# Reading a minibinder's interface with an RNA 2',3'-cyclic phosphodiesterase

The surface in question is a patch of strands and loops, rich in arginine, lysine and aromatic side chains, on the RNA 2',3'-cyclic phosphodiesterase of a Micrarchaeota archaeon. A helical, 64-residue minibinder covers it. All structures and outcomes here are computed predictions, untested by experiment.

Target: MPGHNSLNPGRILKTMRLFIAVPIPLNLKTRLEELGNEIKQEGIKLVKPENMHITLKFLGETSEEELEAIKNRLKNVRFGNFSCRVKDIGVFPNENYIRVVWAGSEDEGQMKSLAEAVQESLGGKKERFSSHITIGRVKKKVDLKNFLEAHRGEELGSFEVSEFRLMKSELKKEGPEYSVVETYPAEGADA

Starting binder: SEDREELMEKVEEMDPKDRERMLRIIRYYLSSGKMNYAELLILVKDEEEEGDYESFFDFVKKML

This is the structural model for those sequences.
């Protein structure tokens, strides 16, 4: 089971925070950073461009023993390339309670299908999936009405989804630092 | 109700110190009609990824 601390009799095993994500190209990260700068203010923590991604599945604290099984299962995920349109700016959970500011994506359900294939490869119960890129997190009550209205429905760019990655998250004082554990290409993405 | 089942599983998996406060928040927002299960689930999953429930609890307290 992903996200489970494993204990071996006689020792405590080290864990790491893992998640599975689709990377975002630099030109879109740059555009999203520009949008984030429009809401830069006290009480909003902006996501660093290098940390921007679409999460397919969060695994949480995972033991080193579980890691190799996860890698082997993820190698069996098959998917083809697809185009992802990044469009719209929104919030979670809703406009009366703004905790997260995000950019949405549209791809005829293909990102959801990929997230479901990942979930199925790892076992466990079906999970709700939301295809989005977090650009900022809100730490106190703010008024983003004008920002949201200005960018509602805005087309931000598109990119080819040709891989997903197993990522490691290290929580630091300055925010999380991410590193790539392994990359899983789409079928036929060799060129 | 799939959202309810997933939400409750996430809450049960939390450290005990966080679980009771999260349940009180969930009950408050559901009973007041301010959020539904899908909204609460999305919120909890984002806080799980962030890894800092104390910041979230402080934020909720300031909003109340």
């Amino acid at each position: 089971m992903p996200g489970h601390n494993s204990l071996n009799p006689g020792r405590i095993l080290k864990t790491m925070r893992l998640f599975i994500a689709v990377p975002i190209p630099l030109n879109l990260k740059t555009r999203l950073e520009e949008l984030g700068n429009e809401i830069k203010q006290e009480g909003i923590k902006l996501v660093k461009p290098e940390n921007m991604h679409i999460t397919l599945k969060f695994l949480g604290e995972t033991s080193e023993e579980e890691l190799e099984a996860i890698k082997n299962r993820l190698k069996n995920v098959r998917f083809g390339n697809f185009s992802c349109r990044v469009k719209d700016i929104g919030v979670f959970p809703n406009e009366n309670y703004i905790r997260v500011v995000w950019a949405g994506s549209e791809d005829e359900g293909q990102m959801k299908s990929l997230a479901e294939a990942v979930q199925e490869s790892l076992g466990g119960k079906k999970e709700r999936f939301s295809s989005h890129i977090t650009i900022g997190r809100v730490k106190k009550k703010v008024d983003l009405k004008n920002f949201l209205e200005a960018h509602r429905g805005e087309e931000l760019g598109s990119f080819e989804v040709s891989e997903f990655r197993l990522m490691k998250s290290e929580l630091k004082k300055e925010g999380p630092e991410y590193s790539v554990v392994e990359t899983y290409p789409a079928e036929g993405a060799d060129a | 109700s799939e959202d309810r089942e997933e939400l409750m599983e996430k809450v049960e998996e939390m450290d005990p110190k966080d679980r009771e406060r999260m349940l009180r928040i969930i009950r408050y927002y559901l009973s007041s009609g301010k959020m539904n299960y899908a909204e609460l689930l999305i919120l909890v999953k984002d806080e799980e990824e962030e890894g800092d429930y104390e910041s979230f609890f402080d934020f909720v307290k300031k909003m109340l």

Each candidate makes one or two swaps in the template, the best binder so far, and is compared with it.

## Y29F

What happens when the binder's second helix loses a hydroxyl through Y29F?

Result: Predicted binding is stronger, and this becomes the template. Either ring packs against target Y97, so the hydroxyl seems dispensable. Binder F59 also gains contact with target I98.

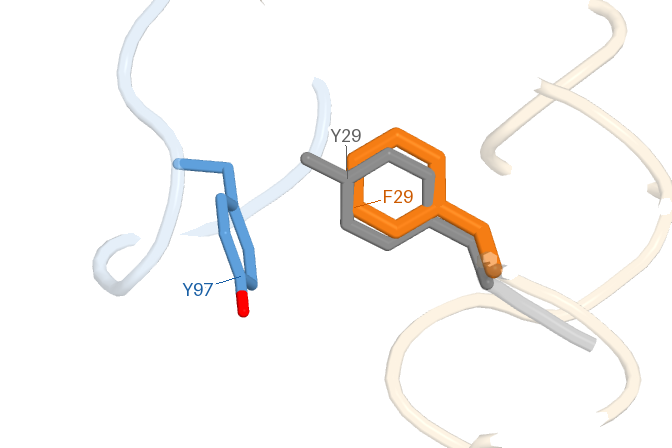
Y29F beside target Y97, with the old side chain gray, the new one orange and target residues blue. Only one of the repeated predictions is pictured each time, with dashes for its possible hydrogen bonds; the text counts only contacts that most of the models share.

## E39Q + F56L

How does E39Q + F56L, in helices 3 and 4, compare?

Result: It ranks about level, so the template stays. Binder Q39 keeps touching target P93 but loses the hydrogen bond to N94. Position 56 only grazes target R99 with either side chain.

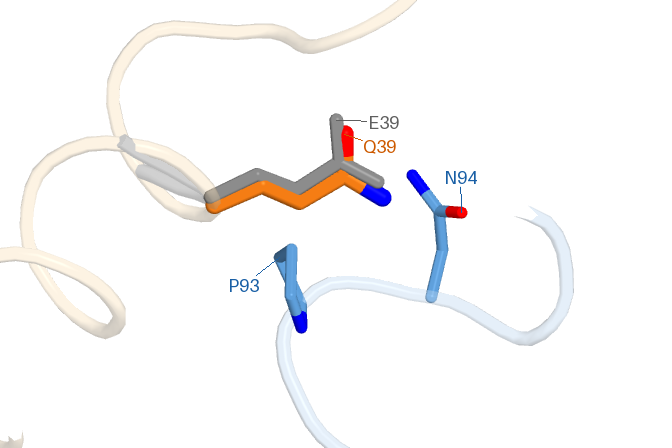
E39Q with target P93 and N94.

## S55R

Does helix 4 welcome the long side chain of S55R?

Result: The swap is predicted to destabilize the complex severely. Serine hydrogen-bonds to target R99 and K139. Arginine loses both bonds and brings its positive charge near K139, probably adding repulsion.

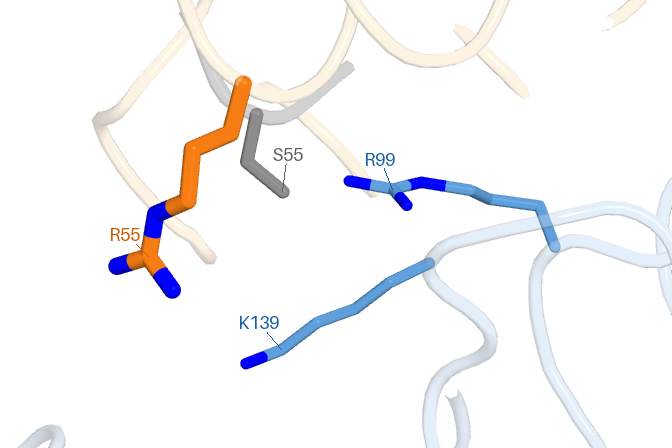
S55R with target R99 and K139.

## E39Q + F59W

What if E39Q comes with a larger ring in helix 4, F59W?

Result: The candidate ranks higher, and both swaps carry forward. Tryptophan gives up target V138 and K140 but reaches Y97 and hydrogen-bonds to the backbone of I98, which phenylalanine cannot do. Binder Q39 again lacks the bond to target N94. Tryptophan is the likelier contributor, though it is not tested alone.

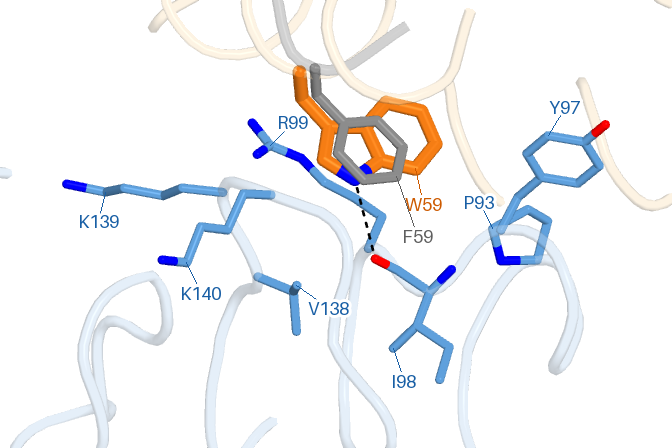
F59W among target residues including Y97, I98, R99 and K139.

## L41M + E47Q

How does helix 3 respond to L41M + E47Q?

Result: The predicted effect is negative. Methionine loses leucine's packing against target R128, while glutamine reduces a salt bridge with target R99 to a hydrogen bond. Either loss could matter.

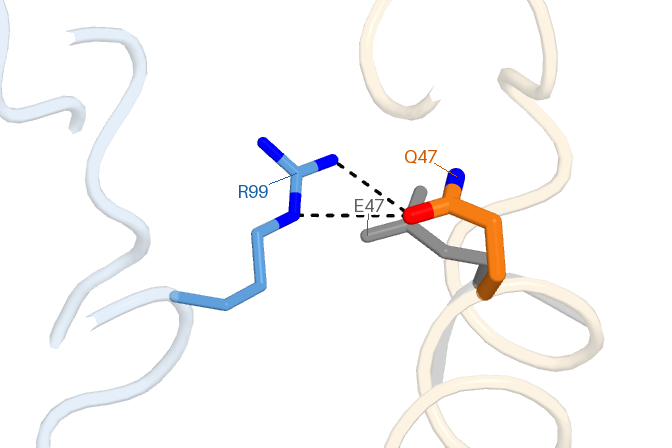
E47Q with target R99.

## E6P + E49L

Can helices 1 and 3 each spare a glutamate, as in E6P + E49L?

Result: Predicted binding is much weaker. Proline loses the packing on target E127 and the hydrogen bond to R128's backbone, and may distort its helix. Leucine keeps a backbone bond to target R17 and packing on F58, but trades T55 for F19.

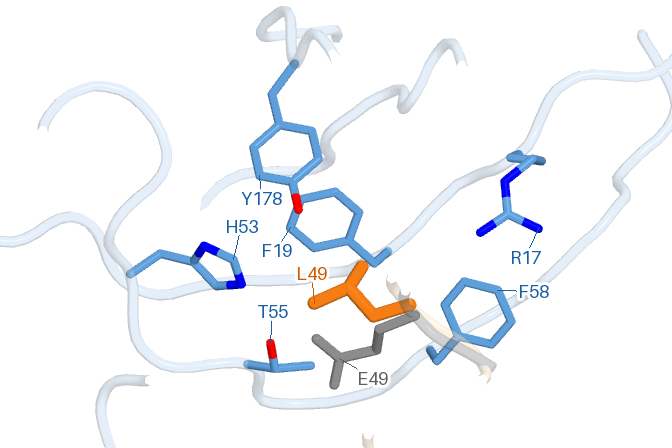
E49L near target R17, F19, T55 and F58.

## M35Q + E48D

What follows from M35Q + E48D, in a binder loop and helix 3?

Result: The pair ranks far lower. Methionine lies against target P93 and Y97; polar glutamine keeps only P93, and binder F29 loses Y97 too. Aspartate preserves position 48's contacts with target R17 and F58, so suspicion falls on the loop swap, without proof.

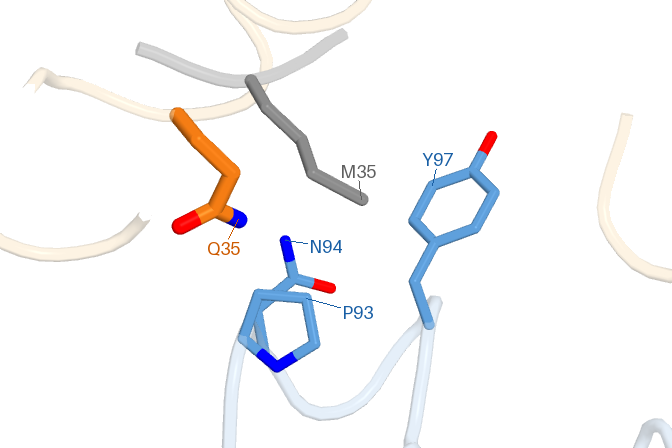
M35Q with target P93, N94 and Y97.

## K45M + E50M

What do two methionines in helix 3, K45M + E50M, accomplish?

Result: They are predicted to be harmless, but are not kept. Binder M45 packs on target R128 instead of bonding to its backbone. M50 forfeits a salt bridge to target R137, yet still packs there and adds P176. Packing may offset the lost polar contacts.

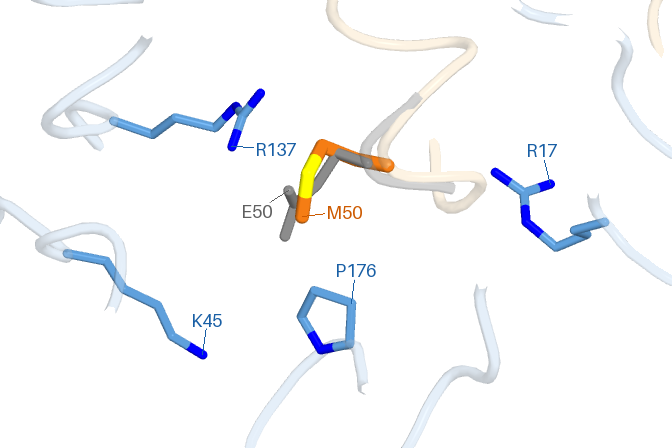
E50M near target R137 and P176.

## I42Y + E50Q

Where does I42Y + E50Q, also in helix 3, leave the design?

Result: It is predicted to stabilize the complex and becomes the template. Tyrosine retains isoleucine's packing on target F92 and R128, reaches S130 and hydrogen-bonds to R128. Glutamine stays against target R137 without the salt bridge. A ring with a polar tip plausibly suits this mixed surface, but the swaps share the credit.

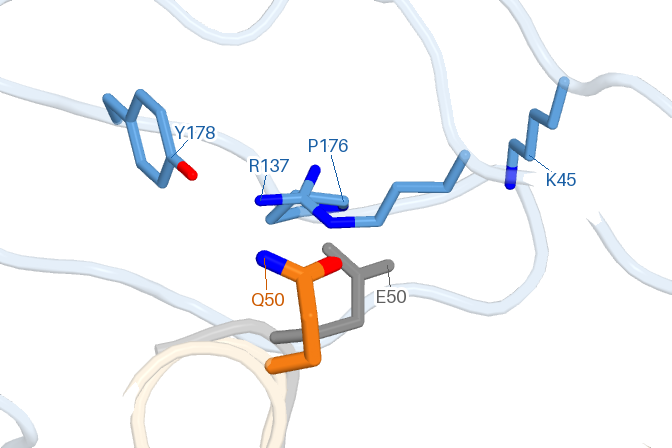
E50Q near target R137, P176 and Y178.

## F56L

What does F56L do by itself in helix 4?

Result: The ranking hardly moves, and the template stands. Both side chains merely brush target R99, suggesting that the ring contributes little to the interface.

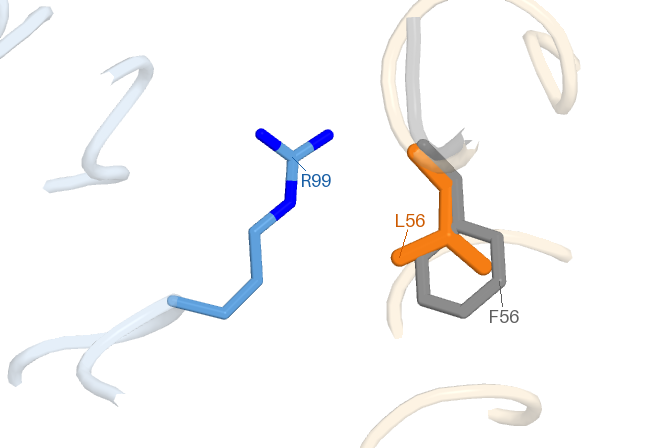
F56L near target R99.

## E9D

Does shortening an acid in helix 1, E9D, matter?

Result: The predicted effect is neutral. Aspartate forms a salt bridge with target K125, which the template's glutamate scarcely reaches. Competition from water may make such a bridge worth little.

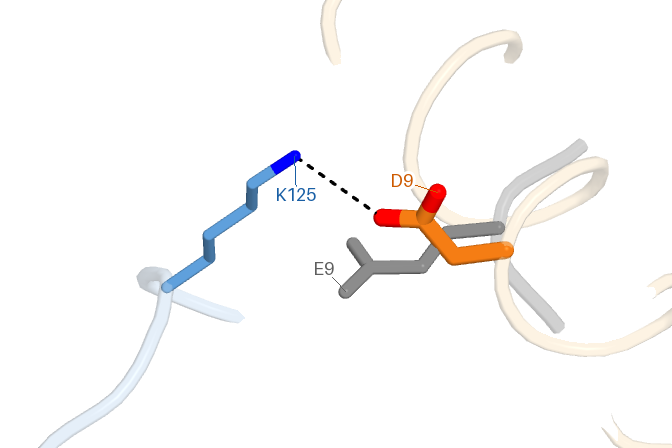
E9D with target K125.

## E49M + G51A

How does E49M + G51A fare, at helix 3 and the following loop?

Result: It is predicted to be harmful. Methionine leaves target R17, T55 and F58 for R99, while binder E47 loses its salt bridge and E48 its backbone bond. The segment appears to shift. Alanine has almost no target contact, but could restrict a turn that glycine allows.

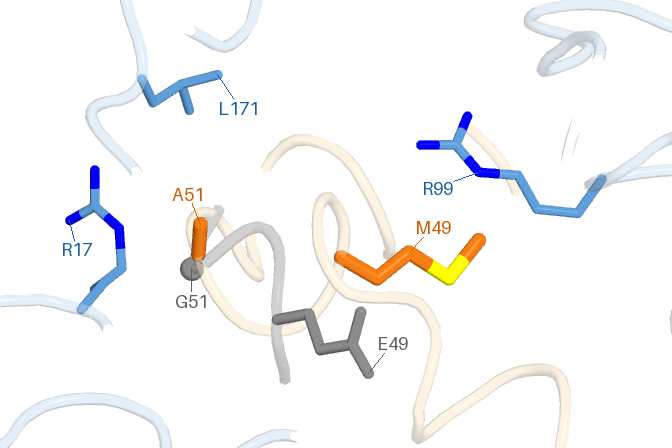
E49M + G51A with target R17, R99 and L171, the old binder overlaid on the new pose.

## E9F

What about an aromatic ring in helix 1, E9F?

Result: Predicted binding is essentially unchanged. Phenylalanine packs against target K125, but like aspartate it earns no place in the template. Position 9 seems permissive.

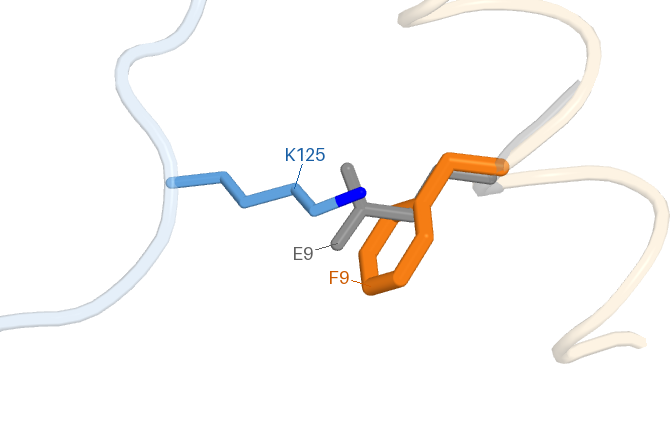
E9F with target K125.

## E6M + G51A

What happens when G51A is paired with a helix 1 swap, E6M?

Result: The predicted effect is strongly negative. Methionine removes a like-charge pairing with target E127 and packs along K126, E127 and R128, but loses the bond to R128's backbone. Alanine remains marginal to the interface. Either that lost bond or a constrained loop could be responsible.

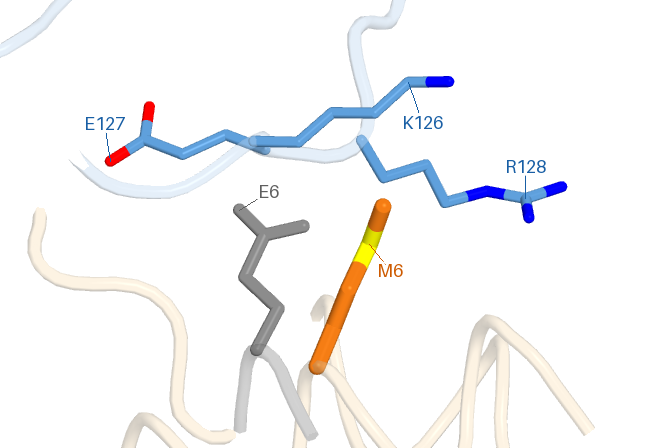
E6M with target K126, E127 and R128.

## E47D + E49D

Is keeping the charge enough in helix 3, with E47D + E49D?

Result: This candidate ranks much lower. Both aspartates form salt bridges with target R137, abandoning R99 in the case of position 47, and R17, T55 and F58 in the case of 49. Binder Y42 also loses its bond to target R128. Reach apparently matters, and aspartate favors helices less than glutamate does.

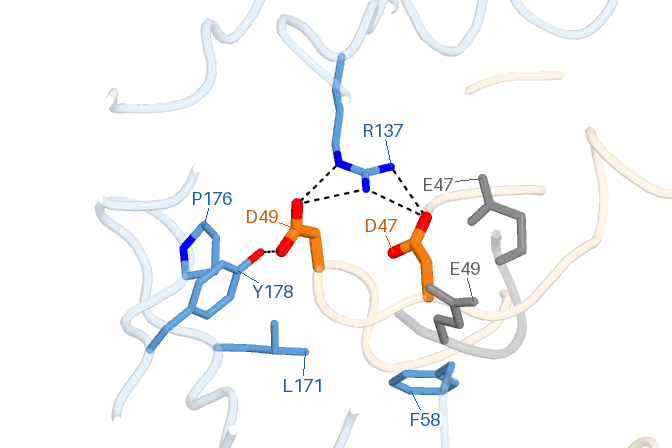
E47D + E49D near target F58, R137, P176 and Y178, the old binder overlaid on the new pose.

## Y42R + W59F

What comes of Y42R + W59F, in helices 3 and 4?

Result: The pair is predicted to destabilize the complex. Arginine keeps target F92 and bonds to S130, but loses R128. Phenylalanine regains target V138 and K140 at the expense of Y97 and the I98 backbone bond. This fits a role for both original rings without separating them.

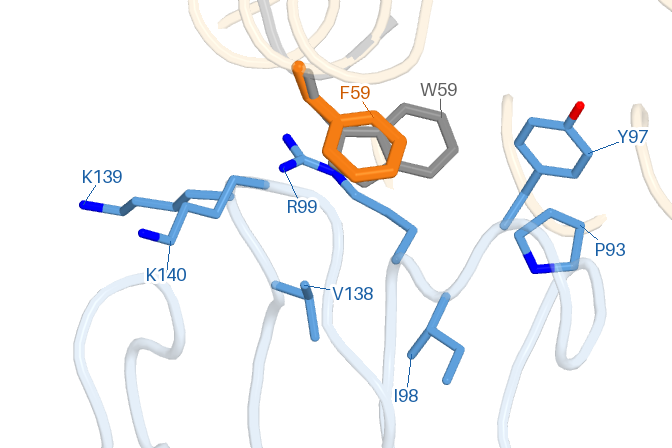
W59F among target residues including Y97, I98, V138 and K140.

## L30V

Does trimming helix 2 with L30V register?

Result: It is predicted to be harmless and is left out. Neither leucine nor valine makes lasting contact with the target.

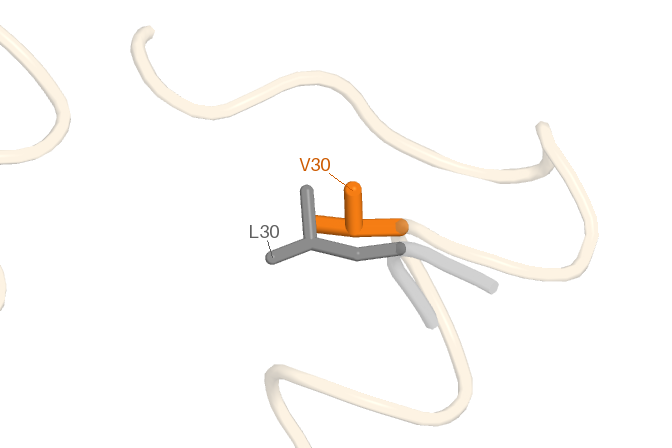
L30V, with no target residue near enough to draw.

## L43Q + E49A

How does L43Q + E49A in helix 3 perform?

Result: It ranks alongside the template, which stays. Glutamine preserves leucine's packing on target P93 and R99. Alanine loses target T55 but retains F58 and the backbone bond to R17, suggesting that placement matters more than charge at position 49.

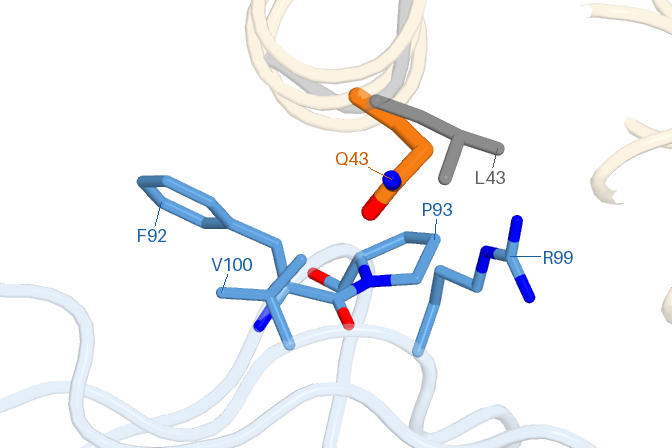
L43Q near target F92, P93, R99 and V100.

## What this target wants

The best design carries Y29F + E39Q + I42Y + E50Q + F59W. It ranks far higher than the start, with a confidently predicted interface.

Final binder: SEDREELMEKVEEMDPKDRERMLRIIRYFLSSGKMNYAQLLYLVKDEEEQGDYESFFDWVKKML

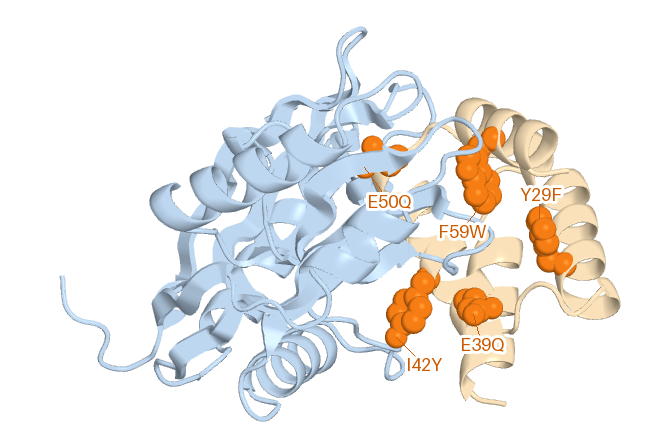
The final complex, target pale blue and binder pale orange, with side chains changed from the start as orange spheres.

The predictions favor nonpolar packing around target Y97, supplied by binder F29 and M35. They also favor rings that can hydrogen-bond: binder W59 against the target's Y97–R99 stretch, and Y42 against F92 and R128.

Near the target's positive charges, the preferred binder has a small polar serine at 55 and a full-length glutamate at 47, with D46 bridging to target R137. It keeps E6 and L41 against target R128, and the backbone of positions 48 and 49 against R17. Binder positions 9, 30 and 56 tolerate the swaps tried, and 39 and 50 need no charge.

The clearest thing to avoid is arginine at binder position 55. Shortening the helix 3 acids, putting leucine or methionine at 49, or replacing E6, M35 or G51 also looks risky, though that evidence comes entirely from paired swaps.